The binder covered a patch made mostly of loops, flanked by strand residues, on a lamin tail domain-containing protein from Halobacteriales. This surface offered proline, threonine and leucine side chains for nonpolar contact, with acidic groups alongside.

Target sequence: MTNDQERVHPTTLVLDEIHENPADRDAHHLNEEFVAFENDGPLPLAIGGWTVADESGAEYRFPKGTSLEAGERLVLRSGSGTDTDSTLYWSASEPVWANPGDTVVVRDAEGRVRIRESYNE

Starting design, a 70-residue minibinder: SISIDELRQRKRAVILNPDLSPKEKVERLEEVKQALLDNVSYYPPDEAQQLLDLIEYAIDVFKAEDAAAQ

In silico complex, binder last:
Amino acid sequence: MTNDQERVHPTTLVLDEIHENPADRDAHHLNEEFVAFENDGPLPLAIGGWTVADESGAEYRFPKGTSLEAGERLVLRSGSGTDTDSTLYWSASEPVWANPGDTVVVRDAEGRVRIRESYNE
Amino acid sequence: SISIDELRQRKRAVILNPDLSPKEKVERLEEVKQALLDNVSYYPPDEAQQLLDLIEYAIDVFKAEDAAAQ
């Protein structure tokens, strides 16, 4: 592959877990699909306005004021629900994360890439 | 040999331990760093580099906190 992708800028936000739906995609079970992030650094991290996207261009934007204390975990589920301090909801109408594999791209509020991680099944 | 996940957990435990001073946190993080480097050939290179960067950042933060307490 050519190396012409945008530079990944350092961050303490890490992708802790991807739970894609391995069965046939089913819109009634979107909340079984999620990605989990953790702040793996020693200081609080503000992520309001940051975005999460797959390679197809589906995009989620963290609400203003979203932050993670040191060591705090945050789950982003693909379906609908009421946001809590630890769980946010994309409200997608169909599955986001492909079972055979996908790439998770996280951009900060200025559009800089902070995470680019691919997974395979 | 020790897994990279165990090293991640040790780093996290040091960072979050309220009973350690900044100086003690630096000392413990240097030990985790050394364990990472001693075993680096067993780990995926990108994961090892990411963990090393996180450990070194935490060390810098706690060194600055220790210096401010002088």

All structures and changes in binding described here were computed, and none was confirmed by measurement.

On binder helix 1, K11 formed a salt bridge and a backbone hydrogen bond with target D40, while R12 paired with target E38 and hydrogen-bonded to the backbone of G71. Binder I15 lay against target G41 and P42, and binder L16 against target A70 and G71. On helix 3, L54 and Y57 met target T12, while Y57, A58, V61 and F62 gathered around target P42. Each trial mutated the best design so far, called the parent.

## Trial 1: Y57T

Predicted affinity for the Y57T variant went down sharply. The parent's tyrosine reached from helix 3 to target T12 and P42, whereas the variant could not be placed reliably on the target. Threonine was probably too short and polar to cover that surface, and Y57 stayed.

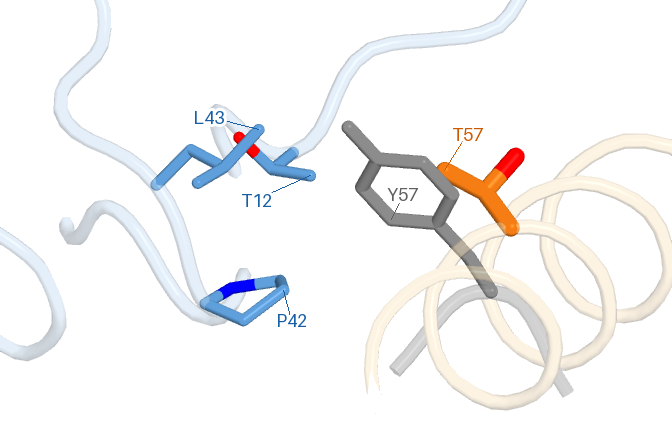
Y57T is shown near target T12, P42 and L43, with the old side chain gray, the new one orange and target residues blue. Dashes in these pictures mark polar contacts in a single prediction; the text counts only contacts that most of the models share.

## Trial 2: F62V

According to the model, F62V likely diminished binding a great deal. The phenylalanine on helix 3 had rested against target P42, and with valine no dependable complex emerged. Aromatic rings pair well with proline rings, and the smaller valine may have left a gap. The parent was kept.

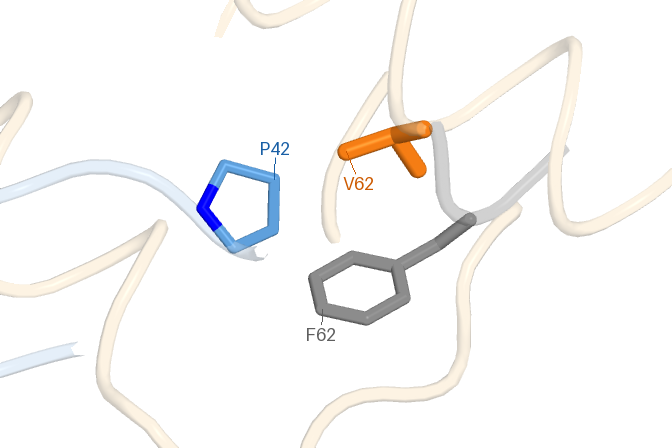
F62V is shown beside target P42.

## Trial 3: Y57W

When Y57W was introduced into the parent, predicted binding declined. Tyrosine's contacts with target T12 and P42 gave way to an uncertain placement. Tryptophan preserved aromatic character, so its larger ring system may simply have fitted poorly. It was not carried forward.

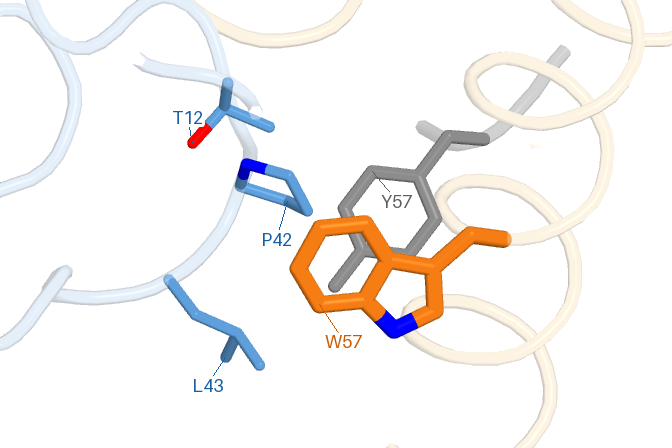
Y57W is shown with target T12, P42 and L43.

## Trial 4: L54R

The expected effect of L54R on affinity was beneficial. Leucine on helix 3 had made nonpolar contact with target T12. Arginine instead donated a hydrogen bond to the backbone of target T11 and formed a salt bridge with D40. Its length and positive charge plausibly suited this acidic edge, and the variant became the parent.

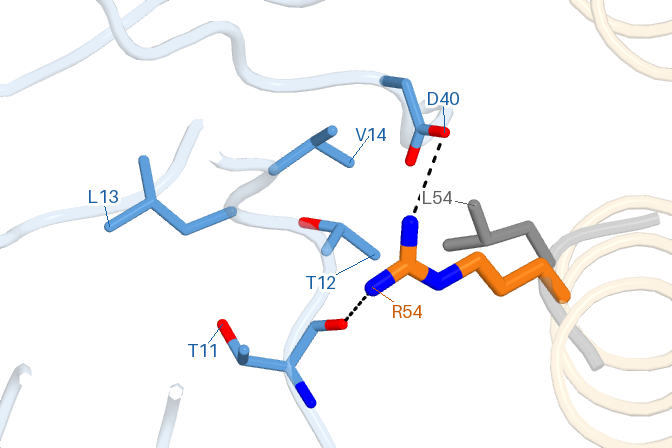
L54R is shown among target T11, T12, V14 and D40.

## Trial 5: K11Y+Y57Q+A58I

With K11Y+Y57Q+A58I, modelled binding worsened greatly. In the parent, K11 paired with target D40, Y57 covered target T12 and P42, and A58 sat against that same proline. The variant had no trustworthy binding geometry. Lost charge, lost ring surface and crowding by isoleucine were all possible causes, but the trial could not separate them. All three mutations were dropped.

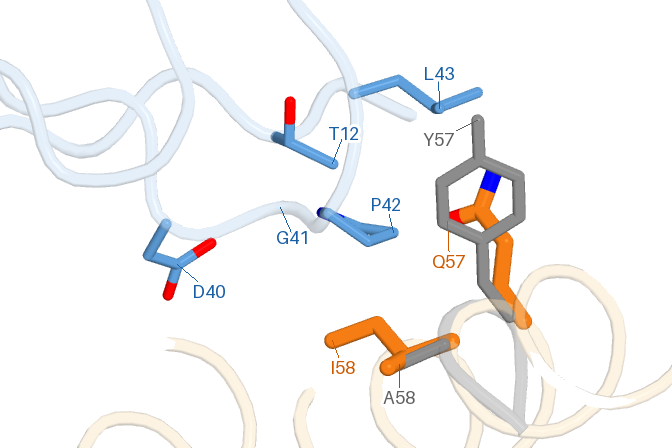
Y57Q and A58I are overlaid on the parent's pose near target T12, D40, P42 and L43.

## Trial 6: V61F

Predicted affinity for the V61F variant fell steeply. Valine on helix 3 had nestled against target P42 and L43, and the phenylalanine variant found no convincing position. A site suited to a compact side chain probably lacked room for a ring, so V61 remained.

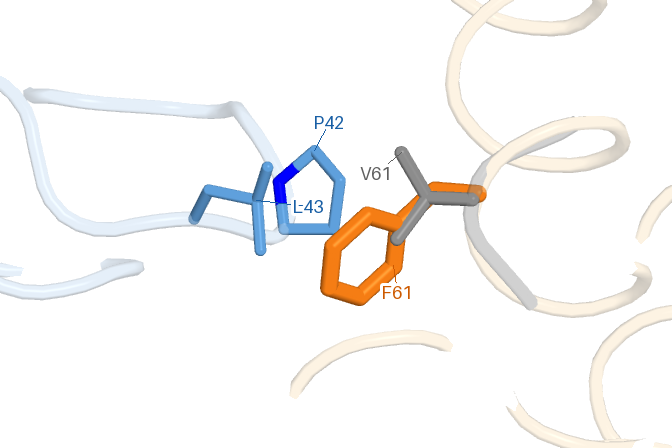
V61F is overlaid on the parent's pose beside target P42 and L43.

## Trial 7: I15K

The model indicated that I15K likely weakened binding severely. Isoleucine had supplied helix 1's contact with target P42, while the lysine variant's placement was unresolved. Burying a charge against proline would be costly, and the nearby acidic residues apparently did not compensate. The mutation was discarded.

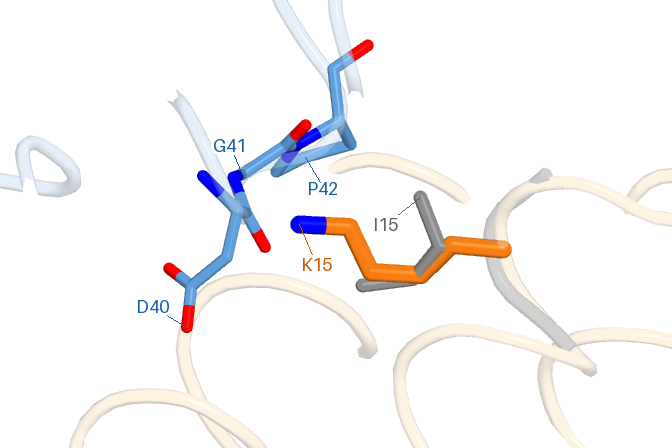
I15K is superimposed on the parent's pose near target D40, G41 and P42.

## Trial 8: Y57I

When Y57I entered the parent, predicted binding held roughly steady. Isoleucine kept the contact with target T12 but not with P42. Elsewhere, binder D53 gained contact with target P10, and binder R54 lost its salt bridge to target D40. Set beside threonine and tryptophan, this suggested that position 57 needed nonpolar surface of suitable size, though not necessarily a ring. The parent retained tyrosine.

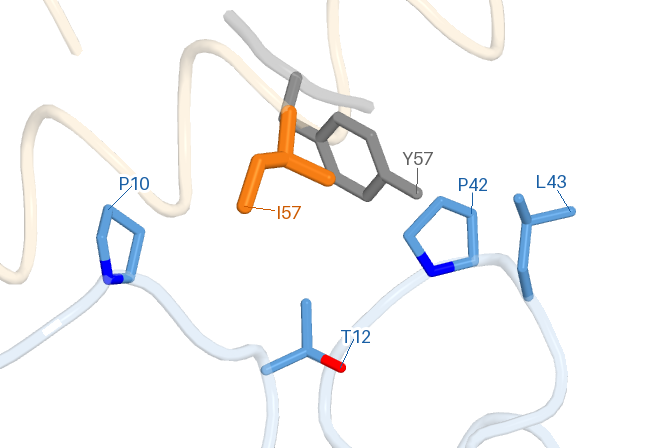
Y57I is shown with target P10, T12, P42 and L43.

## Trial 9: S1P+K11F+R12L

The computed effect of S1P+K11F+R12L on affinity was detrimental. Binder K11 and R12 had formed salt bridges with target D40 and E38. The variant sat differently, with F11 only grazing target L43 and L12 brushing target P44. Binder position 1, in a loop, made no lasting contact before or after. Losing the charge pairs may have let helix 1 shift, although no single mutation was isolated. The parent stood.

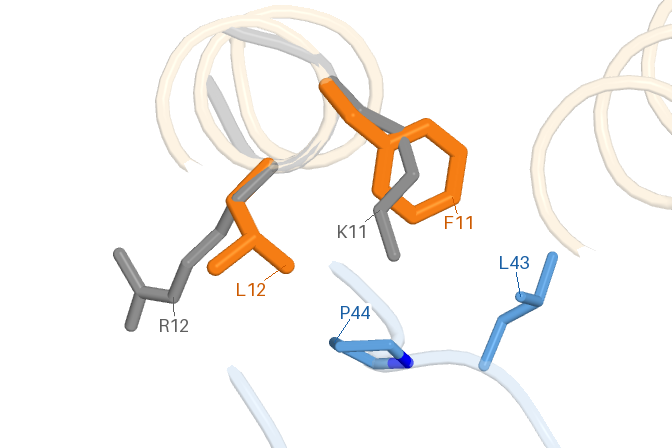
R12L and K11F are shown near target L43 and P44, with the old binder laid onto the new pose.

## Trial 10: I15F

For I15F, predicted binding became much worse. Isoleucine's contact with target P42 was replaced by no well-defined interface. Since both lysine and phenylalanine fared badly, this helix 1 position seemed to depend on shape as well as hydrophobicity. I15 was kept.

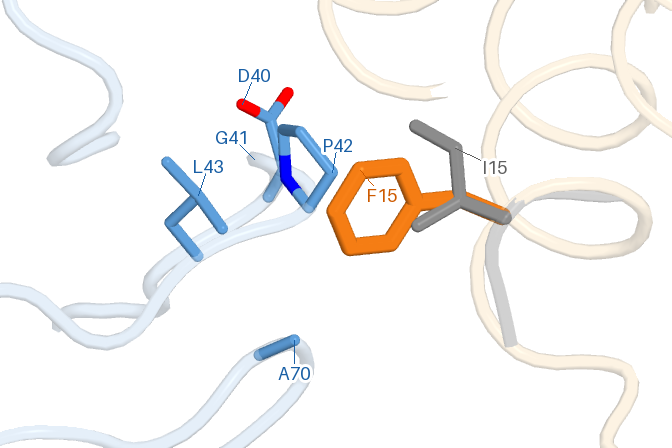
I15F is overlaid on the parent's pose among target D40, G41, P42, L43 and A70.

## Trial 11: R12E+R54Q+F62W

Predicted affinity for the R12E+R54Q+F62W variant went down. The binder adopted another pose, in which its residue 12, formerly paired with target E38, lay against target P44 and near the like charge of E69. Binder residue 54 exchanged its polar bonds to target T11 and D40 for a glancing contact with L43. Binder W62 had no stable partner, whereas F62 had met target P42. Making the binder more negative probably suited this acidic surface poorly, but the tryptophan could also have contributed. None of the mutations was retained.

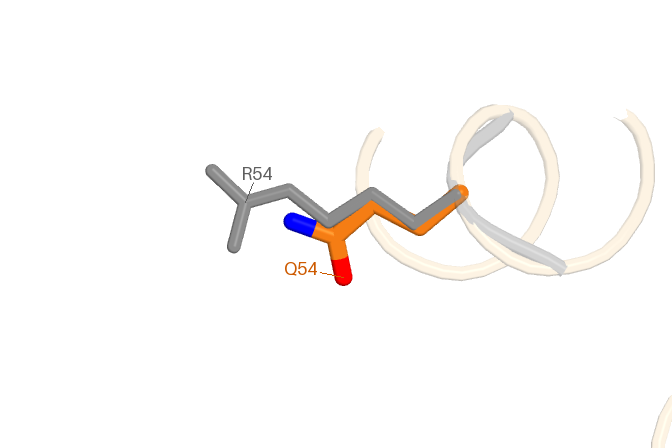
R54Q is shown with the old binder laid onto the new pose and no target residue near enough to draw.

## Trial 12: R12Y

By the model's account, R12Y likely reduced binding drastically. Arginine on helix 1 had lain along target E38 and paired with its charge, and the tyrosine variant could not be positioned with any certainty. A neutral ring cannot form that salt bridge, which plausibly explained the loss. R12 stayed.

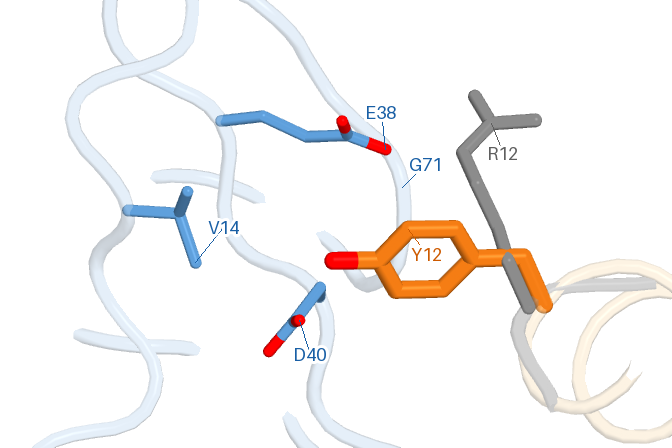
R12Y is superimposed on the parent's pose near target V14, E38, D40 and G71.

## Trial 13: R54L+D60N+A69Q

When R54L+D60N+A69Q was introduced into the parent, predicted binding improved greatly, and the variant became the new parent. The restored L54 gave up arginine's hydrogen bond and salt bridge and settled against target P10 and T11. Binder R12 also gained contact with target D40. Positions 60 and 69, further along helix 3, had no persistent target contact before or after.

This design differed from the start only by D60N+A69Q, so that pair evidently helped when leucine occupied position 54. Their separate shares were unknown, and direct contacts did not explain the gain. One possibility was that removing a negative charge eased repulsion from the acidic target.

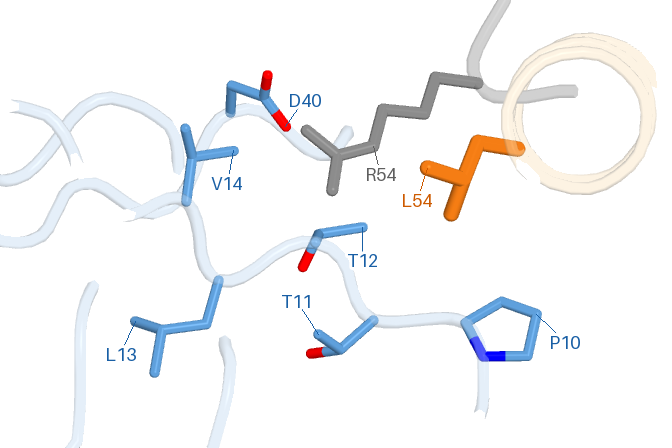
R54L is shown among target P10, T11, T12 and D40.

## Trial 14: D53L

The predicted effect of D53L on affinity was favorable, and the mutation was carried forward. At this helix 3 position, aspartate and leucine alike only skimmed target P10, so the contacts offered little explanation. Leucine may have been a better neighbor for proline, or shedding another negative charge may have helped.

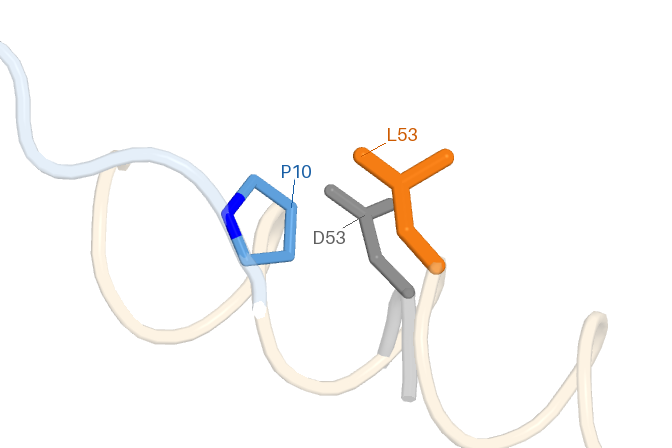
D53L is shown beside target P10.

## Trial 15: L16F

With L16F, computed binding worsened. Phenylalanine on helix 1 met target D40, A70 and G71 just as leucine had, but neighboring binder I15 lost contact with target G41. The bulkier ring may have propped the helix away from the loop. The parent kept L16.

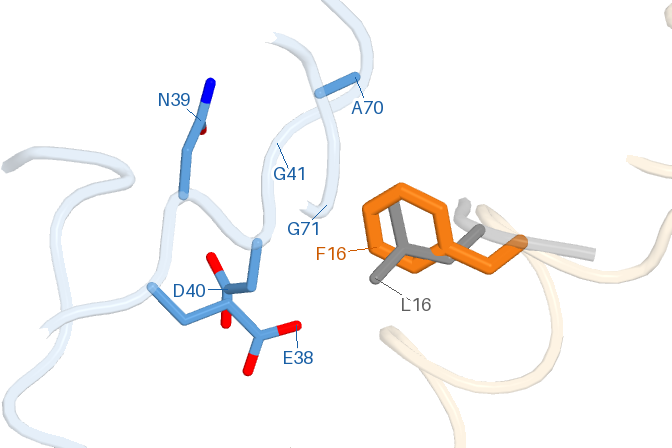
L16F is shown among target E38, D40, G41, A70 and G71.

## Trial 16: F62Y

Predicted affinity for the F62Y variant dropped. The ring on helix 3 still lay against target P42, yet binder L16 lost contact with target A70, and binder Y57 with target T12. Accommodating the added hydroxyl perhaps disturbed the seating of both helices. Together with F62V, this suggested a preference for a fully nonpolar ring, and F62 was retained.

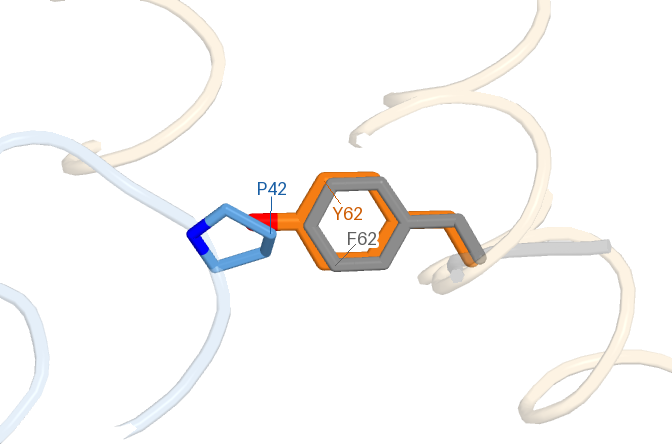
F62Y is shown next to target P42.

## The resulting design

The best design overall came from trial 14. It carried D53L+D60N+A69Q relative to the start and was predicted to bind far better.

Final sequence: SISIDELRQRKRAVILNPDLSPKEKVERLEEVKQALLDNVSYYPPDEAQQLLLLIEYAINVFKAEDAAQQ

Its interface was modelled with confidence. The original salt bridges and the cluster around target P42 remained, and binder Q50 lay against target V8 and hydrogen-bonded to its backbone.

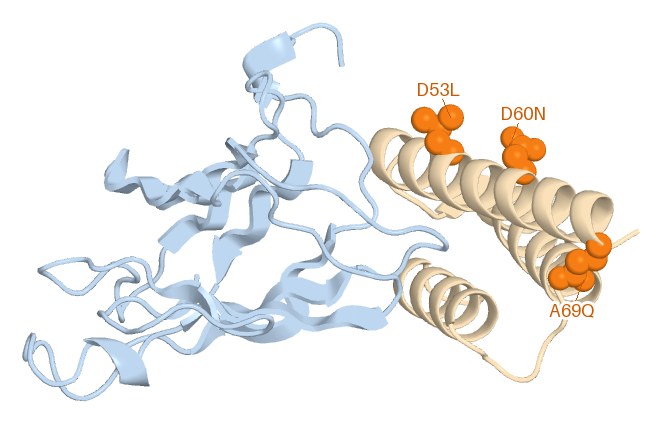
The final complex is shown with the target pale blue, the binder pale orange and side chains that differ from the start as orange spheres.

## What the target wanted

The predictions favored a closely fitted nonpolar cradle around target P42, built from binder I15, Y57, A58, V61 and F62. Branched aliphatic side chains suited positions 15 and 61, phenylalanine suited 62, and either tyrosine or isoleucine served at 57. Alanine remained at 58, though it was never varied alone. Beside the cradle, leucine at binder position 16 fitted target A70 and G71.

They also favored positive side chains facing target E38 and D40, with clearer evidence for binder R12 than for K11. Binder position 54 could use arginine for polar bonds or, as in the best design, leucine against target P10 and T11. Replacing peripheral aspartates on helix 3 with neutral residues accompanied further predicted gains. The changes to avoid were extra bulk at binder positions 15, 16 and 61, a charge at 15, a small polar residue or tryptophan at 57, a smaller or hydroxylated side chain at 62, and loss of the arginine at 12.